Nanobody design against a Ferrovibrio PAS domain-containing protein

Target, the PAS domain-containing protein: MQAYLEKAGVVDAFACEATMAPPGCWPDLQEPRFLHVLRHWAERRQSVDGKPGVRTPRSAIDPGAIRNCLPNVWIYQYLPDEDDFVCTLSGEGVNQAWGQSLIGKRVSSIMPAAIRDRVLLLYRSMLMMPAVQFSQRRILPNDGVTQSADRLIVPLSRDDGSPYGIFGVTIYHLGKQITFGDPRDIQGNVTFYDCNTLPQTLP

Starting nanobody, numbered sequentially along the chain: QVQLVESGGGLVQAGGSLRLSCAASGFDTRMALIAWYRQAPGKEREWVAAIVDEFRITKYADSVKGRFTISRDNAKNTVYLQMNSLKPEDTAVYYCYVNTRGEYWGQGTQVTVSA

Predicted structure:
């Protein structure tokens, strides 16, 4: 029952190398849905003294402007009293990949115990730095089915500028054949982009 | 229960060095976002440096890049701010900040850089 969650969590979640990108650059995104979400987020960053801020208000996210991405998007709201995140939006493709509807679920309740603390640390850190995160994950086949997930995550604020949560888009590639190479390359890369140093221009 | 004990502030001549310490208990400094902030008289508190040691991530404000280094000592559960090439503009109260299970602030340590 939990086998796909355990594979996703154990193999790839946070065993990857992580790096901080050089200041002043956007992620180099090839997938149009990632670019659409990132551009939507970036253009709606909270204005501070006539310049883009470091987060985008949750209220500024417009589903109509990213309609083609909706099956793949999700939002987790930070719950400081619980030190946890709760899913407030989850597209049909995301629910299908998890085998359940995620709305109302806590990160601590759906993540395997082995990775839970690291996932919570990642999400809090991205929200509080704040940072954009991009990852490309490959899962080695262990039953003849190759799986991968690529993910972009951006931080959201409340209207008053305080931290709200994180907004992600995940693209799953189930059953895709891949050429095996260095296992570290196959397991994926995670890159953080410091929101304090992102360009004023749009990606 | 989270506790933070800051030390290492003082008076130093311009061009000198100091190392600030933030000794932590009640959480693992590897598994937290830890930062240094500073507040000069009459100014708002500003971010200086941050570390998430679990992910080997550090970042610095532009005003201190190349002069300040944030680091962590595994054996002591302590985070450091090594401050080199100090300038009078670095004069401030320096605060340790932790995000782990909520937000926590130290009491602050005074750094004074004389001309």
């Amino acid at each position: 029952m939990q086998a796909y969650l355990e594979k996703a969590g154990v193999v790839d979640a946070f065993a990857c190398e992580a790096t901080m990108a050089p200041p002043g650059c956007w992620p180099d995104l090839q997938e149009p849905r990632f670019l659409h979400v990132l551009r939507h987020w970036a253009e709606r960053r909270q204005s501070v003294d006539g310049k883009p801020g470091v987060r985008t208000p949750r209220s500024a996210i417009d589903p109509g402007a990213i309609r083609n991405c909706l099956p793949n998007v999700w939002i987790y709201q930070y719950l400081p009293d619980e030190d946890d995140f709760v899913c407030t939006l989850s597209g049909e493709g995301v629910n299908q990949a998890w085998g359940q509807s995620l709305i109302g679920k806590r990160v601590s309740s759906i993540m395997p115990a082995a990775i839970r603390d690291r996932v919570l640390l990642l999400y809090r850190s991205m929200l509080m730095m704040p940072a954009v995160q991009f990852s490309q994950r490959r899962i080695l086949p262990n039953d003849g089915v190759t799986q991968s997930a690529d993910r972009l995550i951006v931080p959201l604020s409340r209207d008053d500028g305080s931290p709200y949560g994180i907004f992600g888009v995940t693209i799953y590639h189930l059953g895709k054949q891949i050429t095996f190479g260095d296992p570290r390359d196959i397991q994926g890369n995670v890159t953080f982009y410091d929101c304090n140093t992102l360009p004023q221009t749009l990606p | 229960q989270v506790q933070l004990v800051e030390s290492g502030g003082g008076l130093v001549q311009a061009g000198g060095s100091l190392r600030l310490s933030c000794a932590a208990s009640g959480f693992d400094t590897r598994m937290a976002l830890i930062a240094w902030y500073r507040q000069a008289p009459g100014k708002e508190r500003e971010w200086v440096a941050a570390i998430v040691d679990e992910f080997r991530i550090t970042k610095y404000a532009d005003s201190v890049k190349g002069r300040f280094t944030i680091s962590r000592d595994n054996a002591k559960n302590t985070v450091y701010l090594q401050m080199n090439s100090l300038k009078p503009e670095d004069t401030a109260v320096y605060y340790c900040y932790v995000n782990t299970r909520g937000e926590y602030w130290g009491q602050g340590t005074q750094v004074t850089v004389s001309a």

All structures and outcomes here are computed predictions, not laboratory measurements.

Step 1. How does Arg30→Met + Asn99→Gln + Thr100→Ile, in the binder's CDR1 and CDR3, compare with the starting baseline? Result: a large predicted loss, with no reliable pose. In the baseline, Arg30 only grazes target Leu121, while Asn99 and the backbone of Thr100 hydrogen-bond to target Arg124. Disturbing that polar arrangement may contribute, but no change is isolated. The baseline stays.

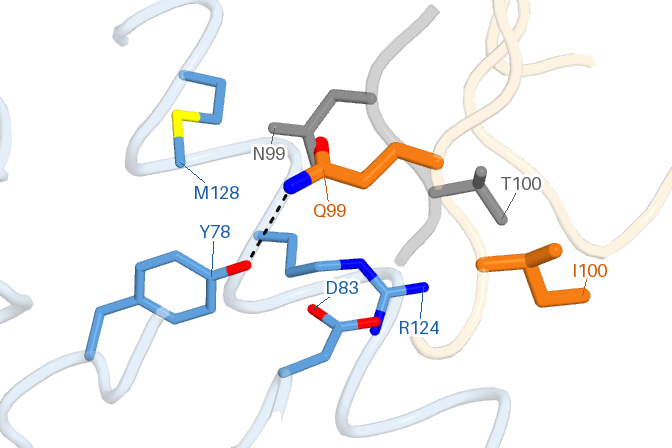
Asn99→Gln + Thr100→Ile near target Tyr78, Asp83 and Arg124, with old side chains gray, new ones orange and target residues blue. The close-ups each come from a single predicted structure, whose polar contacts are dashed; the text follows the consensus of the predictions, so the two can differ.

Step 2. What does Met31→Leu + Arg101→Lys do? Result: the pair is predicted to be harmless but no improvement, and is not kept. Met31 in CDR1 lies against target Asp117, Arg118 and Leu121, whereas the shorter leucine just brushes Leu121 and Arg124. In CDR3, lysine preserves both arginine's positive charge and its contact with target Asp83.

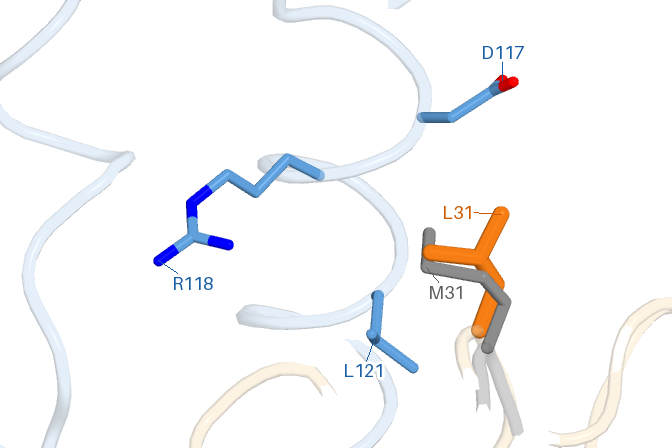
Met31→Leu beside target Asp117, Arg118 and Leu121.

Step 3. How does CDR2 respond to Phe55→Leu + Ile57→Asn + Thr58→Ile? Result: the variant ranks far worse, cannot be placed confidently and is dropped. Phe55 covers the target's helical Leu121 and Leu122, Ile57 meets strand residues Met20 and Phe192, and Thr58 skims Met20. A smaller side chain at 55 and a polar one at 57 plausibly weaken this hydrophobic patch.

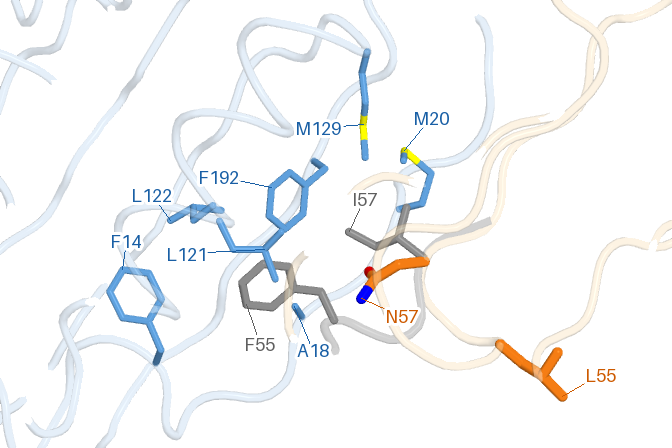
Phe55→Leu + Ile57→Asn, laid onto the earlier pose, near target Met20, Leu121, Leu122 and Phe192.

Step 4. What follows from Val52→Ile + Arg101→Lys? Result: a predicted gain, and a new baseline. Isoleucine in CDR2 keeps valine's contact with target Leu121 and reaches Ser125, while Lys101 stays against target Asp83. Binder Asn99 adds packing with target Arg124, although Lys59 and Thr100 lose hydrogen bonds to target Met129 and Arg124, respectively. The extra carbon at 52 may fill space along the helix, but it is never tested alone.

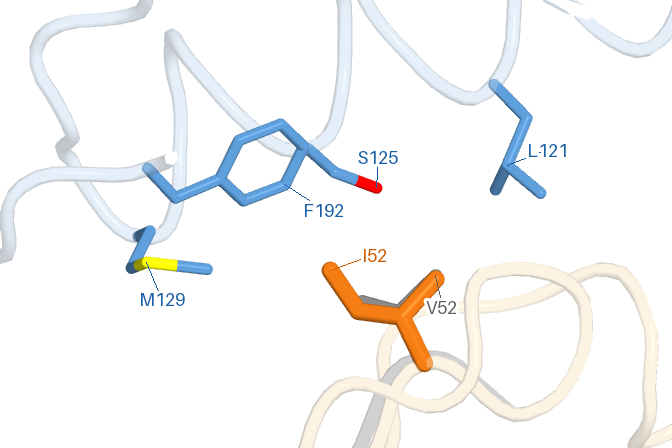
Val52→Ile beside target Leu121, Ser125, Met129 and Phe192.

Step 5. Does Glu54→Leu + Arg56→Lys + Ile57→Phe help or hurt CDR2? Result: it is expected to hurt badly and is discarded, with no dependable pose. Glu54 forms a salt bridge with target Arg118, which leucine cannot do, and Arg56 forms one with target Glu17. Ile57 nestles against target Ala18, Thr19, Met20 and Phe192, where a ring may not fit.

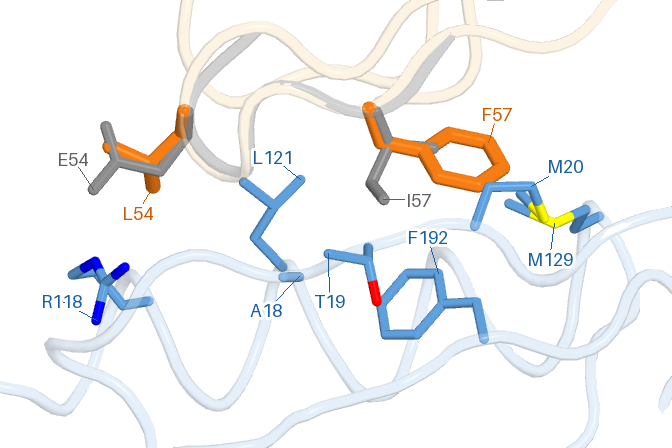
Ile57→Phe + Glu54→Leu, laid onto the earlier pose, near target Met20, Arg118, Leu121 and Phe192.

Step 6. Where does Asn99→Met + Lys101→Val in CDR3 rank? Result: far worse, with an uncertain pose, so the baseline holds. Asn99 hydrogen-bonds to target Arg124 and touches Met128, and Lys101 rests on target Asp83. Hydrophobic replacements remove an amide and a positive charge that probably suit this polar area.

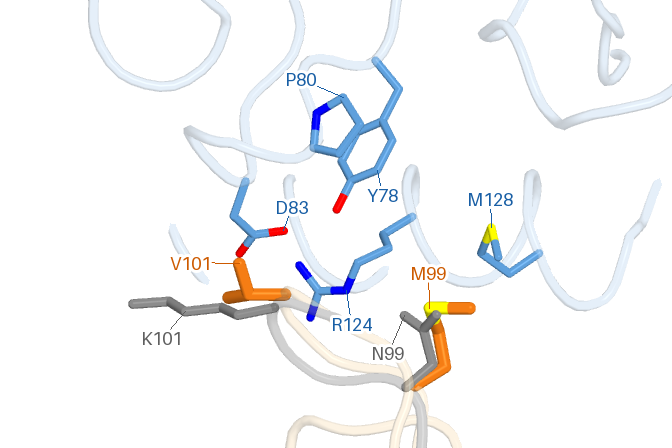
Asn99→Met + Lys101→Val, laid onto the earlier pose, near target Asp83, Arg124 and Met128.

Step 7. What is the effect of Arg56→Tyr + Ile57→Asn in CDR2? Result: the variant is predicted to bind much more weakly and is set aside. No trustworthy pose emerges, but tyrosine cannot replace the salt bridge to target Glu17, and asparagine seems a poor partner for target Met20 and Phe192.

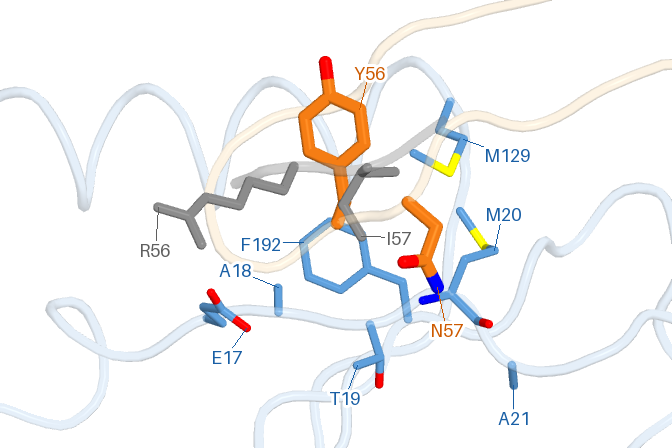
Ile57→Asn + Arg56→Tyr, laid onto the earlier pose, near target Glu17, Met20 and Phe192.

Step 8. How does Arg30→Asp + Tyr97→Phe, in CDR1 and CDR3, fare? Result: a large predicted loss, so neither change is kept. Position 30 grazes target Leu121 both before and after, and position 97 loses only a faint touch on target Met128. Binder Ile52 and Lys59 even gain contacts with target Met129. The contacts do not explain this result.

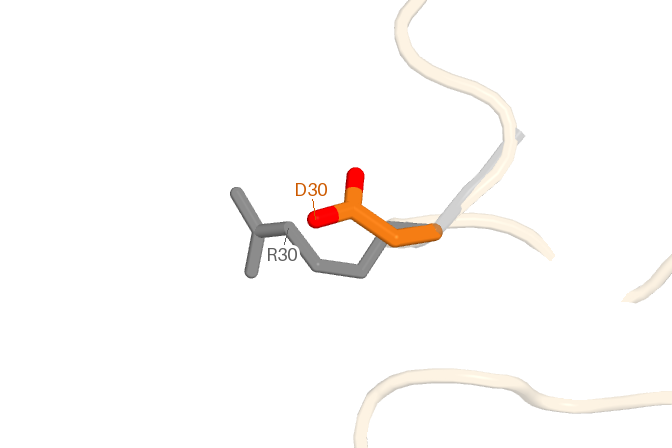
Arg30→Asp, with no target residue near enough to be drawn.

Step 9. What happens with Ile57→Phe + Lys101→Arg? Result: the pair is predicted to be very harmful, gives no reliable pose and is dropped. The starting design accommodates Arg101 against target Asp83, so suspicion falls on Phe57 crowding target Met20 and Phe192, though the changes are not separated.

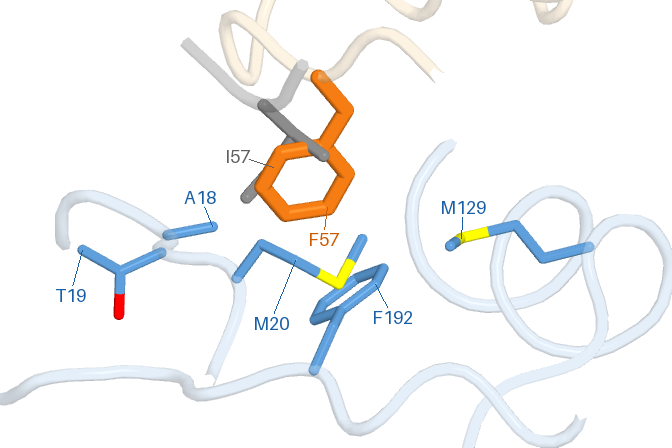
Ile57→Phe beside target Ala18, Thr19, Met20 and Phe192.

Step 10. What comes of Ala32→Tyr + Glu54→Trp, in CDR1 and CDR2? Result: it ranks far worse, with no convincing placement, and the baseline stands. Ala32 sits just within reach of target Leu121, and Glu54 lies against Leu121 while pairing with target Arg118. The bulky rings may crowd the helix, and tryptophan forfeits the salt bridge.

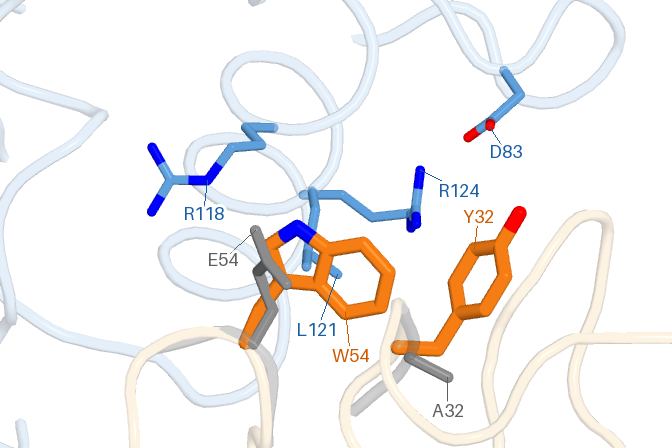
Glu54→Trp + Ala32→Tyr, laid onto the earlier pose, near target Arg118, Leu121 and Arg124.

Step 11. How does Leu33→Met + Ile34→Thr + Lys59→Asn compare? Result: it is predicted to bind more tightly and becomes the baseline. In CDR1, Met33 extends leucine's contact with target Met128 to Met129, while position 34 still makes no steady contact. In CDR2, Asn59 trades lysine's salt bridge with target Asp194 for a hydrogen bond, and touches Met20 instead of Met129. Binder framework residue Glu44 gains a salt bridge to target Lys51. Flexible methionine may suit the helix, but credit belongs to the group.

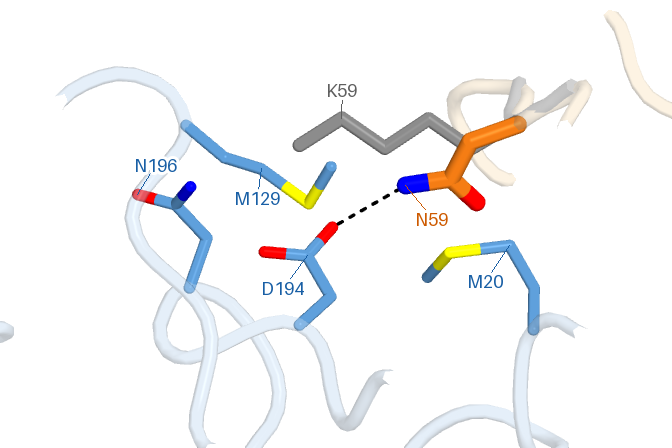
Lys59→Asn beside target Met20, Met129, Asp194 and Asn196.

Step 12. What does Thr100→Lys + Glu103→Asp do in CDR3? Result: the pair is expected to help and joins the baseline. The direct contacts do not explain why: Lys100 puts a like charge near target Arg124, which threonine only grazed, and Asp103 loses glutamate's contact with target Met128. The benefit may come from resettling nearby. Binder Met33 and Ile52 pick up packing on target Ser125, and Asn99 stops packing against Arg124 but hydrogen-bonds to target Tyr78.

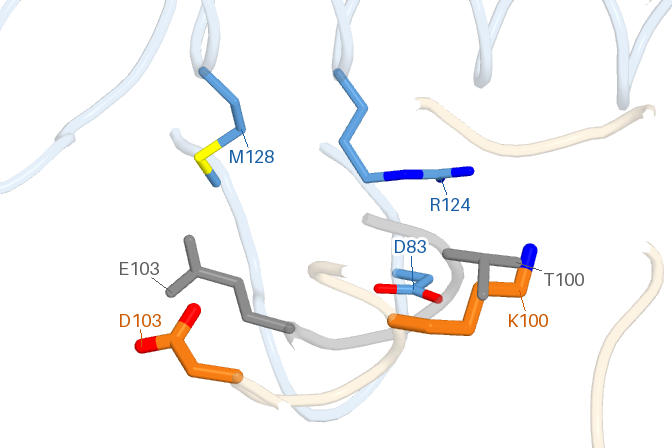
Thr100→Lys + Glu103→Asp near target Asp83, Arg124 and Met128.

Step 13. Is Thr29→Val + Met31→Leu + Asn59→Lys a gain or a loss? Result: a large predicted loss, without a dependable pose, so it is not kept. Thr29 has no steady target contact, Met31 covers target Asp117, Arg118 and Leu121, and Asn59 hydrogen-bonds to target Asp194. Leu31 and Lys59 are both tolerated in earlier designs, so Val29 or the combination may be responsible.

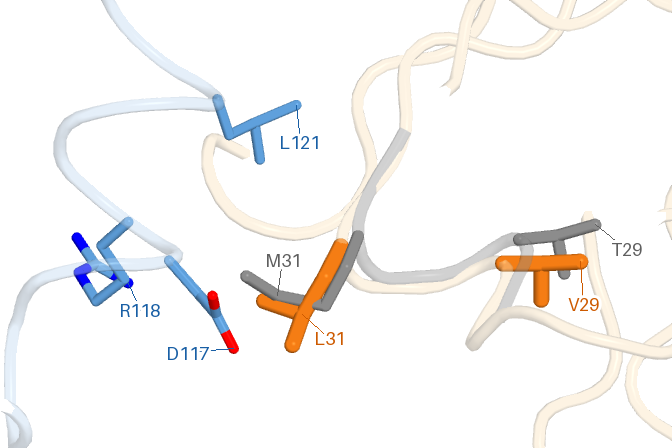
Met31→Leu + Thr29→Val, with target Asp117, Arg118 and Leu121.

Step 14. How does Phe55→Leu + Lys100→Tyr + Lys101→Arg rank? Result: far worse, leaving the baseline in place. Leu55 keeps target Leu121 and Leu122 but loses the ring's packing on Ala18 and Arg118, forming a backbone hydrogen bond to Ala18 instead. Tyr100 merely skims target Arg124. Arg101 makes a salt bridge with target Asp83 but gives up lysine's backbone hydrogen bond to it and its packing on Asp81 and Glu82. Binder Met33 also loses target Ser125, and Asn99 loses target Tyr78. These losses apparently outweigh the new bonds, including binder Arg56's renewed salt bridge to target Glu17.

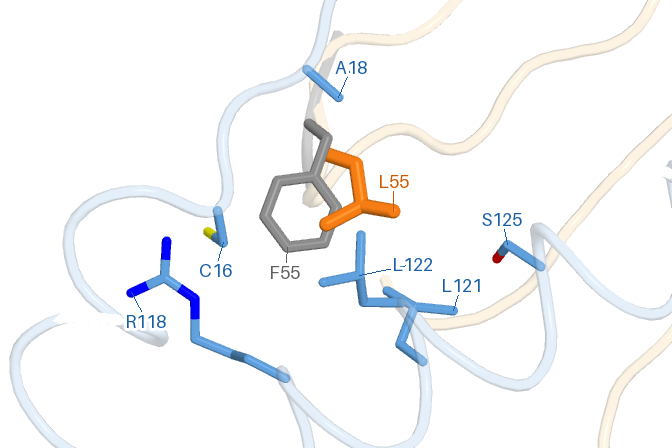
Phe55→Leu beside target Ala18, Arg118, Leu121 and Leu122.

Step 15. What results from Ala32→Met + Phe55→Asp, in CDR1 and CDR2? Result: it is expected to hurt severely, cannot be placed reliably and is discarded. Aspartate puts a charge where Phe55 covers target Ala18, Leu121 and Leu122, a likely mismatch. Methionine may also be too large where Ala32 brushes Leu121.

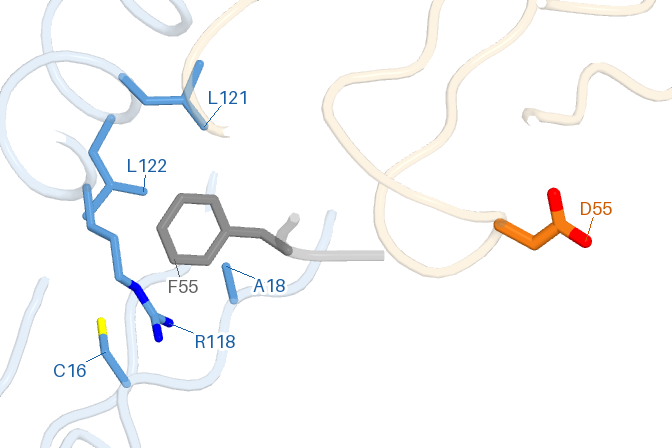
Phe55→Asp, laid onto the earlier pose, near target Ala18, Arg118, Leu121 and Leu122.

The best design carries the changes from steps 4, 11 and 12, ranks far better than the start and has a confidently predicted interface: QVQLVESGGGLVQAGGSLRLSCAASGFDTRMAMTAWYRQAPGKEREWVAAIIDEFRITNYADSVKGRFTISRDNAKNTVYLQMNSLKPEDTAVYYCYVNKKGDYWGQGTQVTVSA

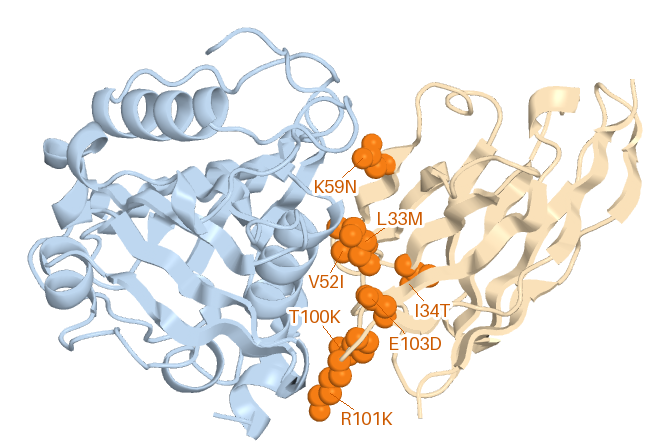
The whole final complex, target pale blue and binder pale orange, with side chains that differ from the start as orange spheres.

The predictions favor hydrophobic coverage of the target's helical surface from Asp117 to Met129 and its neighboring strands. Binder Met31, Met33 and Ile52 line the helical surface, Phe55 spans it and target Ala18, and Ile57 fits against target Met20 and Phe192. Around this core they favor an acid at binder 54 for target Arg118, small amides at 59 and 99 for target Asp194 and Tyr78, and lysine at 101 along target Asp81 to Asp83. Framework Glu44 pairs with target Lys51, and Lys100 is tolerated despite nearby target Arg124.

The predictions disfavor variants with bulk at binder 32, a nonacidic residue at 54, leucine or aspartate at 55, asparagine or phenylalanine at 57, or replacements for Arg30, Arg56 or Asn99. Because every step combines changes, these preferences are inferences from groups.